User: What surface of the target does this minibinder cover? The target is an Ig-like domain-containing protein from Streptomyces, possibly just one domain of it.

Target: MTAGAAQALQVIMRSSRFEASDDRSTVARAAQDLSEGAGVSGTGDGDVCRIYTPVGTAEAELRITWRRSGSVPESDPDPKFTVLPMGERALTATDGAFLRFVCRSAKLTGAGPAHVDIGVERGGMPTTPEGDPGELKDAYATVAHSFSLAMAKELDCEDDAGLPEKPELRPRQ

Starting binder: MNIELGKLTPEEILDAIVALAALPIGEEVTVSFEFEDSNGNPRIGYLYKDKDGRIYFYSYPKPRR

Backbone model:
Amino acid sequence: MTAGAAQALQVIMRSSRFEASDDRSTVARAAQDLSEGAGVSGTGDGDVCRIYTPVGTAEAELRITWRRSGSVPESDPDPKFTVLPMGERALTATDGAFLRFVCRSAKLTGAGPAHVDIGVERGGMPTTPEGDPGELKDAYATVAHSFSLAMAKELDCEDDAGLPEKPELRPRQ
Amino acid sequence: MNIELGKLTPEEILDAIVALAALPIGEEVTVSFEFEDSNGNPRIGYLYKDKDGRIYFYSYPKPRR
Repeated sequence: MTAGAAQALQVIMRSSRFEASDDRSTVARAAQDLSEGAGVSGTGDGDVCRIYTPVGTAEAELRITWRRSGSVPESDPDPKFTVLPMGERALTATDGAFLRFVCRSAKLTGAGPAHVDIGVERGGMPTTPEGDPGELKDAYATVAHSFSLAMAKELDCEDDAGLPEKPELRPRQ
Repeated sequence: MNIELGKLTPEEILDAIVALAALPIGEEVTVSFEFEDSNGNPRIGYLYKDKDGRIYFYSYPKPRR
């Protein structure tokens, strides 16, 4: 009883006819915006999706975002982050994760490869993270990896931008 | 649209979320499934994607038979 149910859902949902609308955030729309925003500057940012979970009378929010830069930034990550060995740079903490990968694709009409950051962050007015710190870090990194792989496939990145099929959650030595 | 799946592992739930996020906005989609919470308790879960592309995840204890 493997990933068959989720795989079947993907086939059904991709084969279903859906009418596109303006002003939306999905993996496909985010990839299109990333590609179009790469015009002269090769930079941009936006939403991939937002996920809500009811908490009493309010909602907890998880934001999946994208950022594209024209060059490799050179700053040390915040000390709260653990560095993981996937993509160009992968960072995870108890309250979020970011995965940067380098994409070469015919869909990208700008100069050179795209440096894409996929962020997973808590939105709204989040409370202090609860639970085991290692489990939280693993969870955020796993979500960031899943959406990064989906974005890389949607962008038609060569070799999935070098992203592994499964997240690498063990820090390198 | 309403889609019913069987019992899902946490990895399969994440795959379903990603699949929903890969769909175009404009149609409401509800996916229901069964899963076990971190304590092993059975639950019925729902993923709801609204017309604006927001995804909601909610769940309830599974009723006894």

Advisor: It covers several helices, the loops beside them and a strand running from target C49 to P54. All the structures and binding outcomes here are computed, and none is measured. Each design is compared with the template, the best binder so far.

User: Is predicted binding stronger or weaker with I25S?

Advisor: Weaker. In a binder loop, I25 rests against target T26. Serine instead hydrogen-bonds with target S21 and R24, and binder F57 gains a backbone bond to target T53. These bonds apparently cannot replace the lost packing.

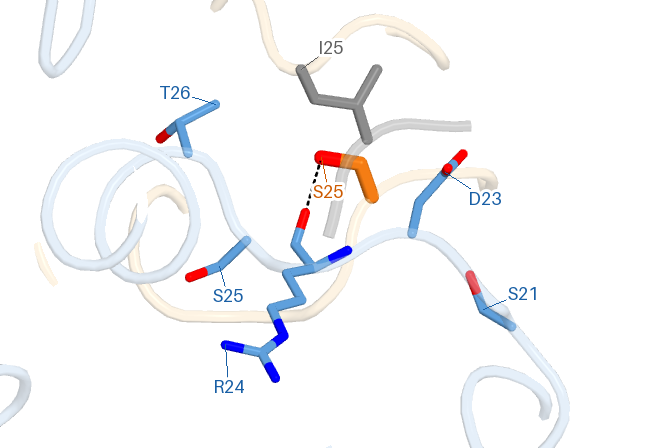
I25S beside target S21 and D23 to T26, with the old side chain gray, the new one orange and target residues blue. The close-ups each come from a single predicted structure, whose polar contacts are dashed; a bond that most other predictions lack is treated as absent in the text.

User: How does binding shift, if at all, with L20V?

Advisor: It is predicted to fall sharply. L20, on the binder's helix, touches target M13, while the valine variant has no reliable placement. Valine's shorter reach and poorer fit to helices may both matter.

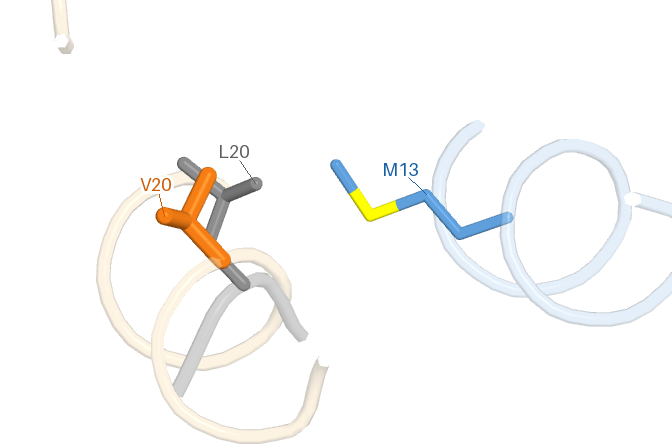
L20V beside target M13.

User: Is the effect of I55E on affinity positive, negative or null?

Advisor: Strongly negative, as modelled. Binder I55 pairs its backbone with target R50 and Y52 and lies against I51. Glutamate leaves the binding mode uncertain, probably because it puts a charge against a nonpolar surface.

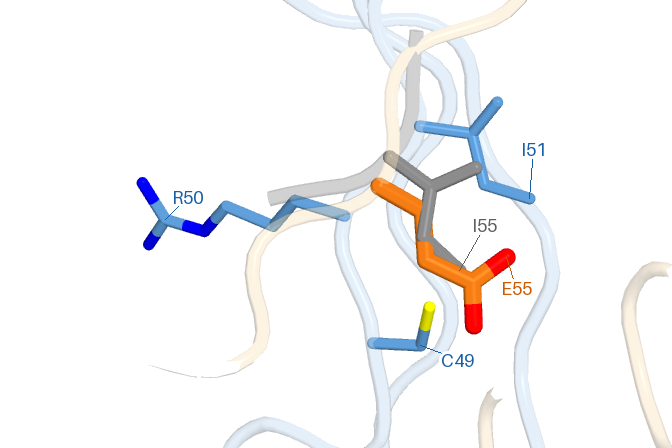
I55E beside target C49, R50 and I51.

User: True or false: G26D makes this a weaker binder.

Advisor: False; predicted binding barely shifts. Neither residue holds a target contact from this loop. Elsewhere, target M13 loses binder L20 and gains binder M1. The template stays.

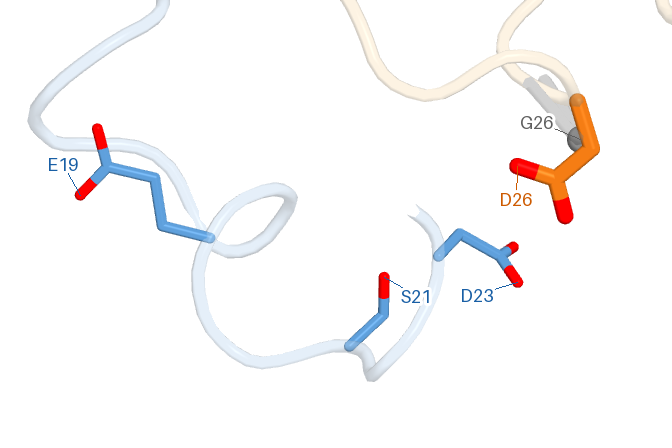
G26D with target E19, S21 and D23.

User: Does Y56R weaken the interaction?

Advisor: Yes, the predicted interaction weakens greatly. On the binder's pairing strand, Y56 lies against target Y52. Arginine gives no dependable complex, suggesting that the aromatic ring matters.

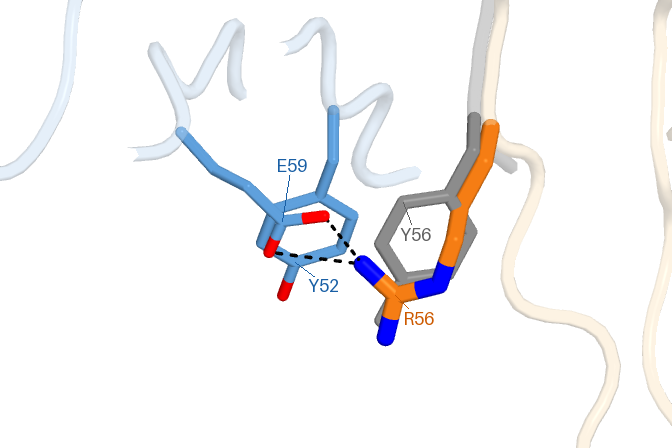
Y56R beside target Y52 and E59.

User: Which word fits L14R's binding, stronger or weaker?

Advisor: Weaker, by a large predicted margin. Binder L14 nestles against T142, V143 and S146 on a target helix. The arginine variant cannot be placed reliably, perhaps because this site cannot bury a long, charged side chain.

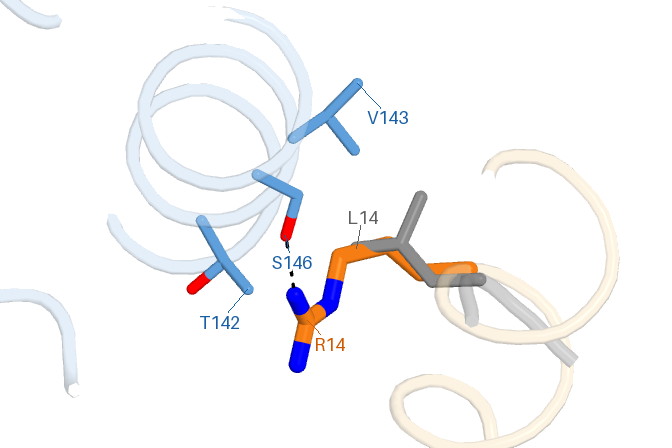
L14R beside target T142, V143 and S146.

User: Can you tell me how binding shifts with F57N?

Advisor: Steeply downward in the prediction. Binder F57 shares a backbone hydrogen bond with target Y52, and asparagine leaves the complex unresolved. It could make the same bond, so that contact doesn't explain the loss.

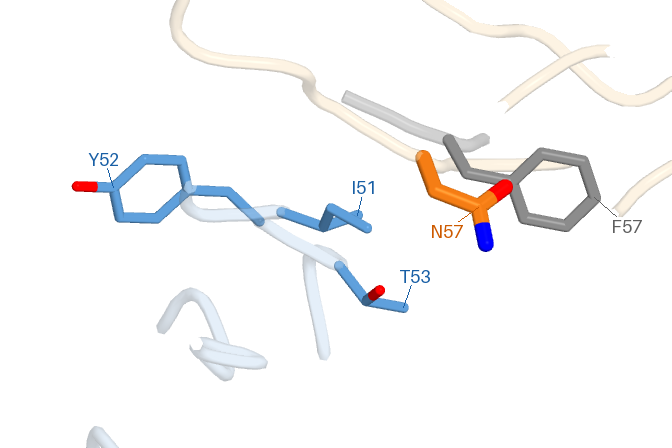
F57N beside target I51, Y52 and T53.

User: Is R54V positive, negative or null for affinity?

Advisor: The computed effect is strongly negative. Binder R54 leans on target Y52, whereas valine yields no trustworthy arrangement. Arginine can lie along an aromatic ring, and valine is probably too short to do so.

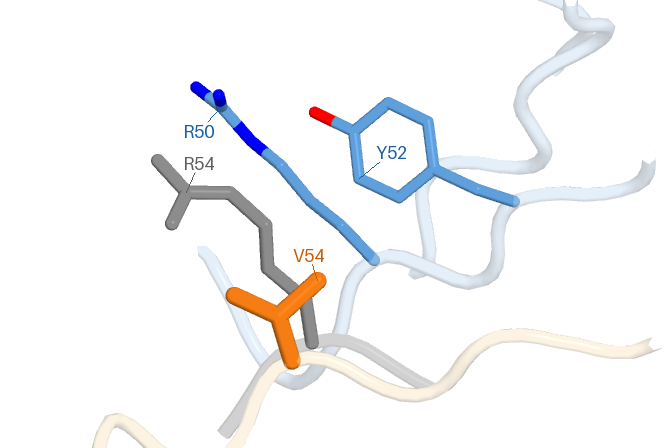
R54V beside target R50 and Y52.

User: True or false: A22V weakens binding.

Advisor: False, predicted binding strengthens. On the binder's helix, A22 only grazes target V27, while valine packs against it, plausibly filling spare room. Binder I17 also gains target F147, and binder E12 stops packing against target A3. This design becomes the template.

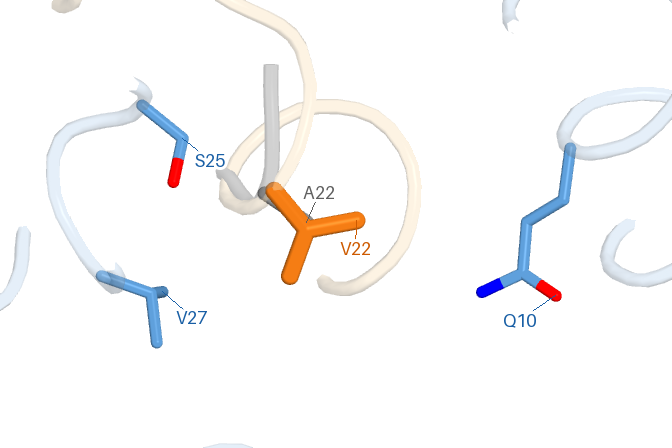
A22V beside target Q10, S25 and V27.

User: Does V22M weaken the interaction?

Advisor: No, the modelled interaction tightens. Methionine keeps target V27 and extends to E154, although binder I17 loses target F147. A longer, flexible nonpolar chain seems to cover this patch better. M22 is carried forward.

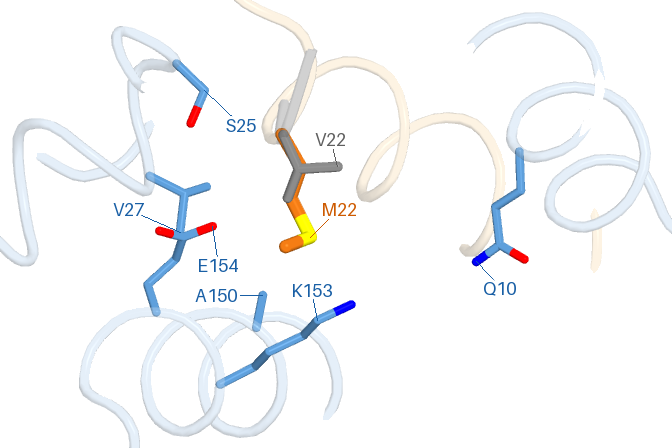
V22M beside target V27, A150, K153 and E154.

User: Stronger or weaker with D15E?

Advisor: Neither; predicted binding is about equal. Binder D15 touches target A6, while glutamate meets target A3 and hydrogen-bonds to its backbone. Binder M1 gains target S16 and binder I25 loses target R29, so the changes may cancel. D15 stays.

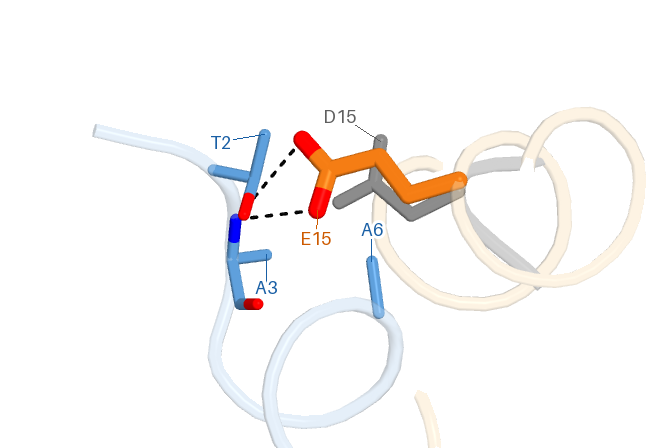
D15E beside target T2, A3 and A6.

User: How does binding shift, if at all, with L23A/E27Q/K49R?

Advisor: It shifts upward in the prediction. Binder loop positions 23 and 27 still touch target M13 and F18, respectively, and position 49 has no lasting contact either way. Binder L20 and V31 gain target M13 and L9, while binder L8 loses target A5. No single mutation can be credited, and all three enter the template.

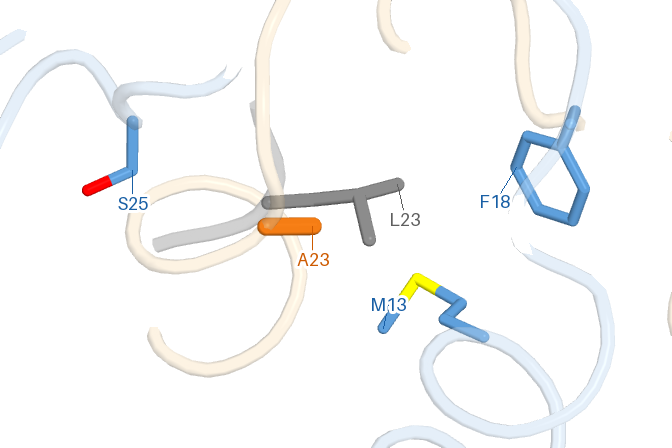
L23A beside target M13, F18 and S25.

User: Is the effect of D15E/Q27E/R49K positive, negative or null?

Advisor: Negative, as computed. Binder positions 15 and 27 keep target A6 and F18, and 49 still has no stable partner. Binder L20 loses target M13, while binder L8 and E12 gain target A5. D15E alone is neutral on an earlier template, so the two reversions may be responsible, though neither is isolated.

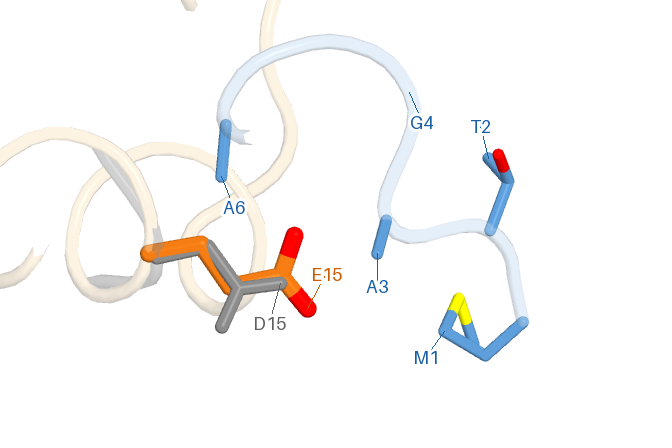
D15E beside target M1 to G4 and A6.

User: True or false: Y58M gives a weaker binder.

Advisor: False; expected binding hardly moves. Both side chains rest on target P54, so this strand position seems not to require a ring. The template keeps Y58.

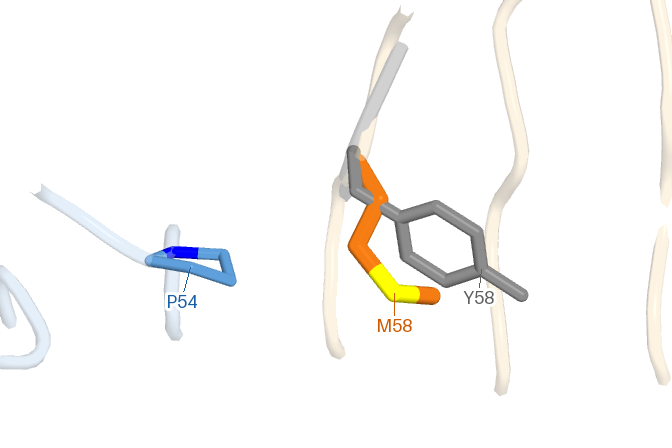
Y58M beside target P54.

User: Does E11D weaken the interaction?

Advisor: No, the predicted interaction is essentially unaffected. Binder E11 forms a salt bridge with target K166, and the shorter aspartate touches target T2 instead. The bridge may contribute little, or the new contact may offset it. E11 stays.

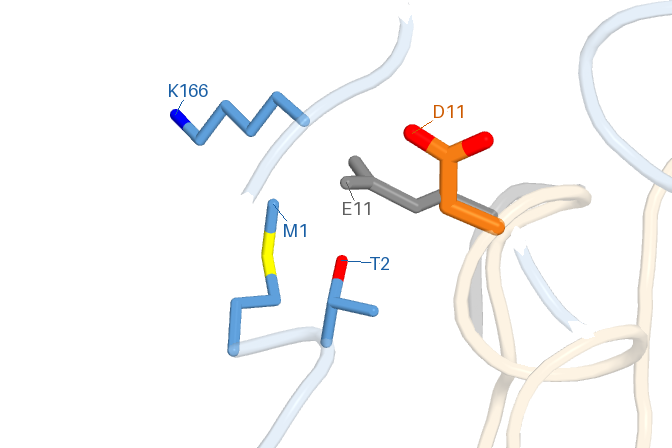
E11D with target M1, T2 and K166.

User: Pick the word for E12N/A16K/M22R: stronger or weaker?

Advisor: Much weaker, by prediction. In the template, E12 brushes target M1 and T2, A16 brushes target L9, and M22 meets target V27, A150 and E154. The variant has no convincing placement. New charges near nonpolar patches could be the cause, but the mutations cannot be separated.

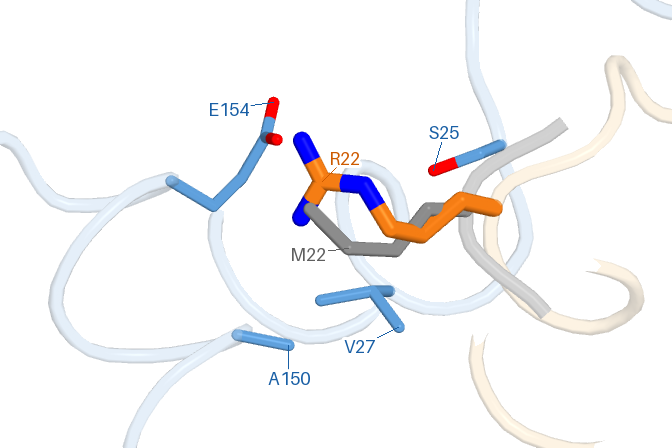
M22R beside target S25, V27, A150 and E154.

User: Which way, if any, does E12Y/I17F/D52L shift binding?

Advisor: Far downward, as modelled. In the template, I17 sits against target I51 and F147, while E12 skims the target's first two residues and D52 skims target T26. No reliable complex emerges. Phenylalanine might crowd its site, though either other mutation could contribute.

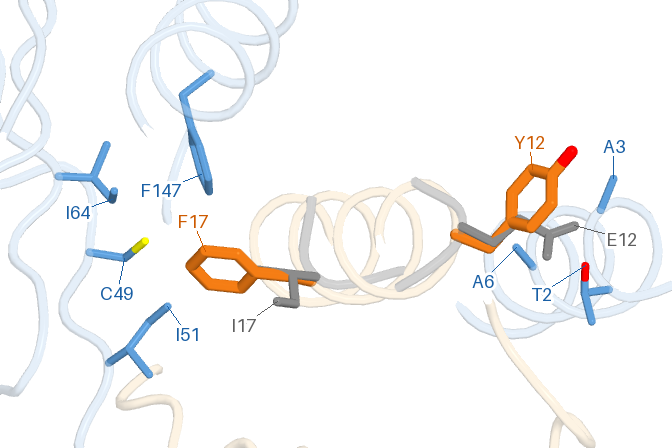
E12Y and I17F with target T2, A3, I51 and F147.

User: Is Y56Q's effect on affinity positive, negative or null?

Advisor: Strongly negative in the prediction. Glutamine trades packing against target Y52 for a hydrogen bond to target E59. Binder A21 gains a backbone bond with target T26, and binder P24 meets target R17. As with arginine here, losing the ring appears costly.

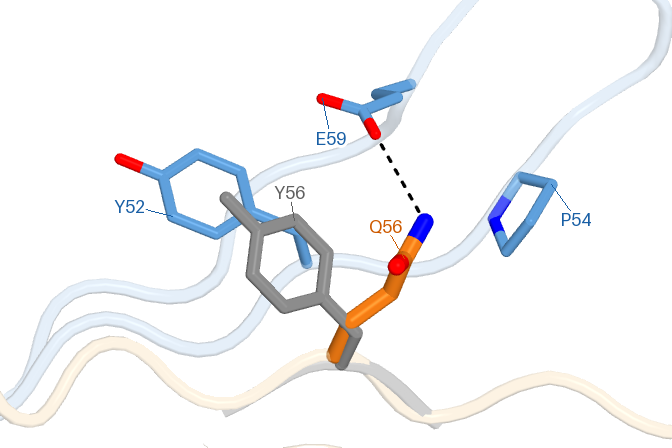
Y56Q beside target Y52, P54 and E59.

User: True or false: L14W weakens binding.

Advisor: True, predicted binding becomes far weaker. Tryptophan keeps target V143 but exchanges T142 and S146 for target I51 and L62. Together with L14R, this suggests a site suited to leucine's size and shape.

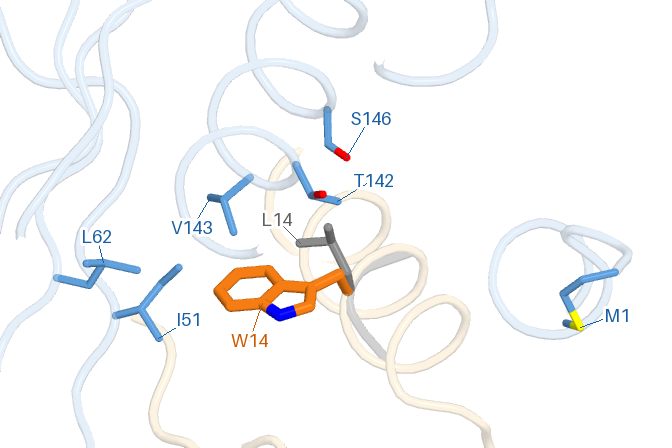
L14W beside target I51, L62, T142, V143 and S146.

User: Which design is best overall, and what does this target want?

Advisor: The best carries A22M/L23A/E27Q/K49R and is predicted to bind far better than the start, with a confidently modelled interface.

Its sequence: MNIELGKLTPEEILDAIVALAMAPIGQEVTVSFEFEDSNGNPRIGYLYRDKDGRIYFYSYPKPRR

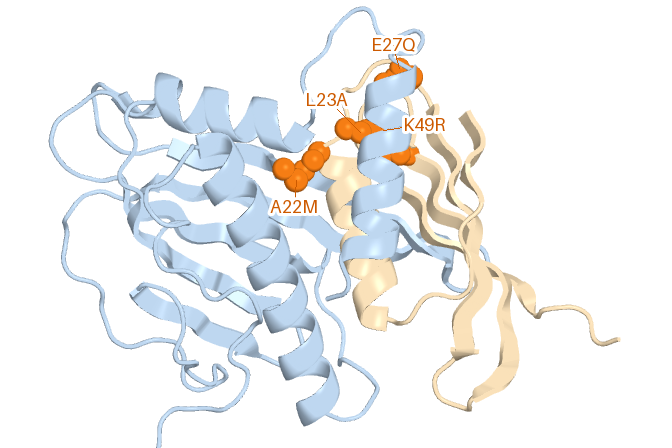
The whole final complex, with the target pale blue, the binder pale orange and side chains that differ from the start as orange spheres.

The predictions favor a binder strand paired with target R50 and Y52. It works best with nonpolar I55 against target I51, long R54 and aromatic Y56 against target Y52, and phenylalanine kept at 57.

On the binder's helix, they favor leucine at 14 against target V143, leucine at 20 near target M13, and a long nonpolar residue at 22 spanning target V27, A150 and E154. In the following loop, isoleucine is preferred to serine at 25. Binder A23, Q27 and R49 are supported only as a set, while positions 11, 15, 26 and 58 tolerate the single mutations tried.

The predictions argue against putting charge at binder 14 or 55, enlarging 14, shortening 20 or 54, removing the rings at 56 and 57, and giving up packing for hydrogen bonds at 25 or 56.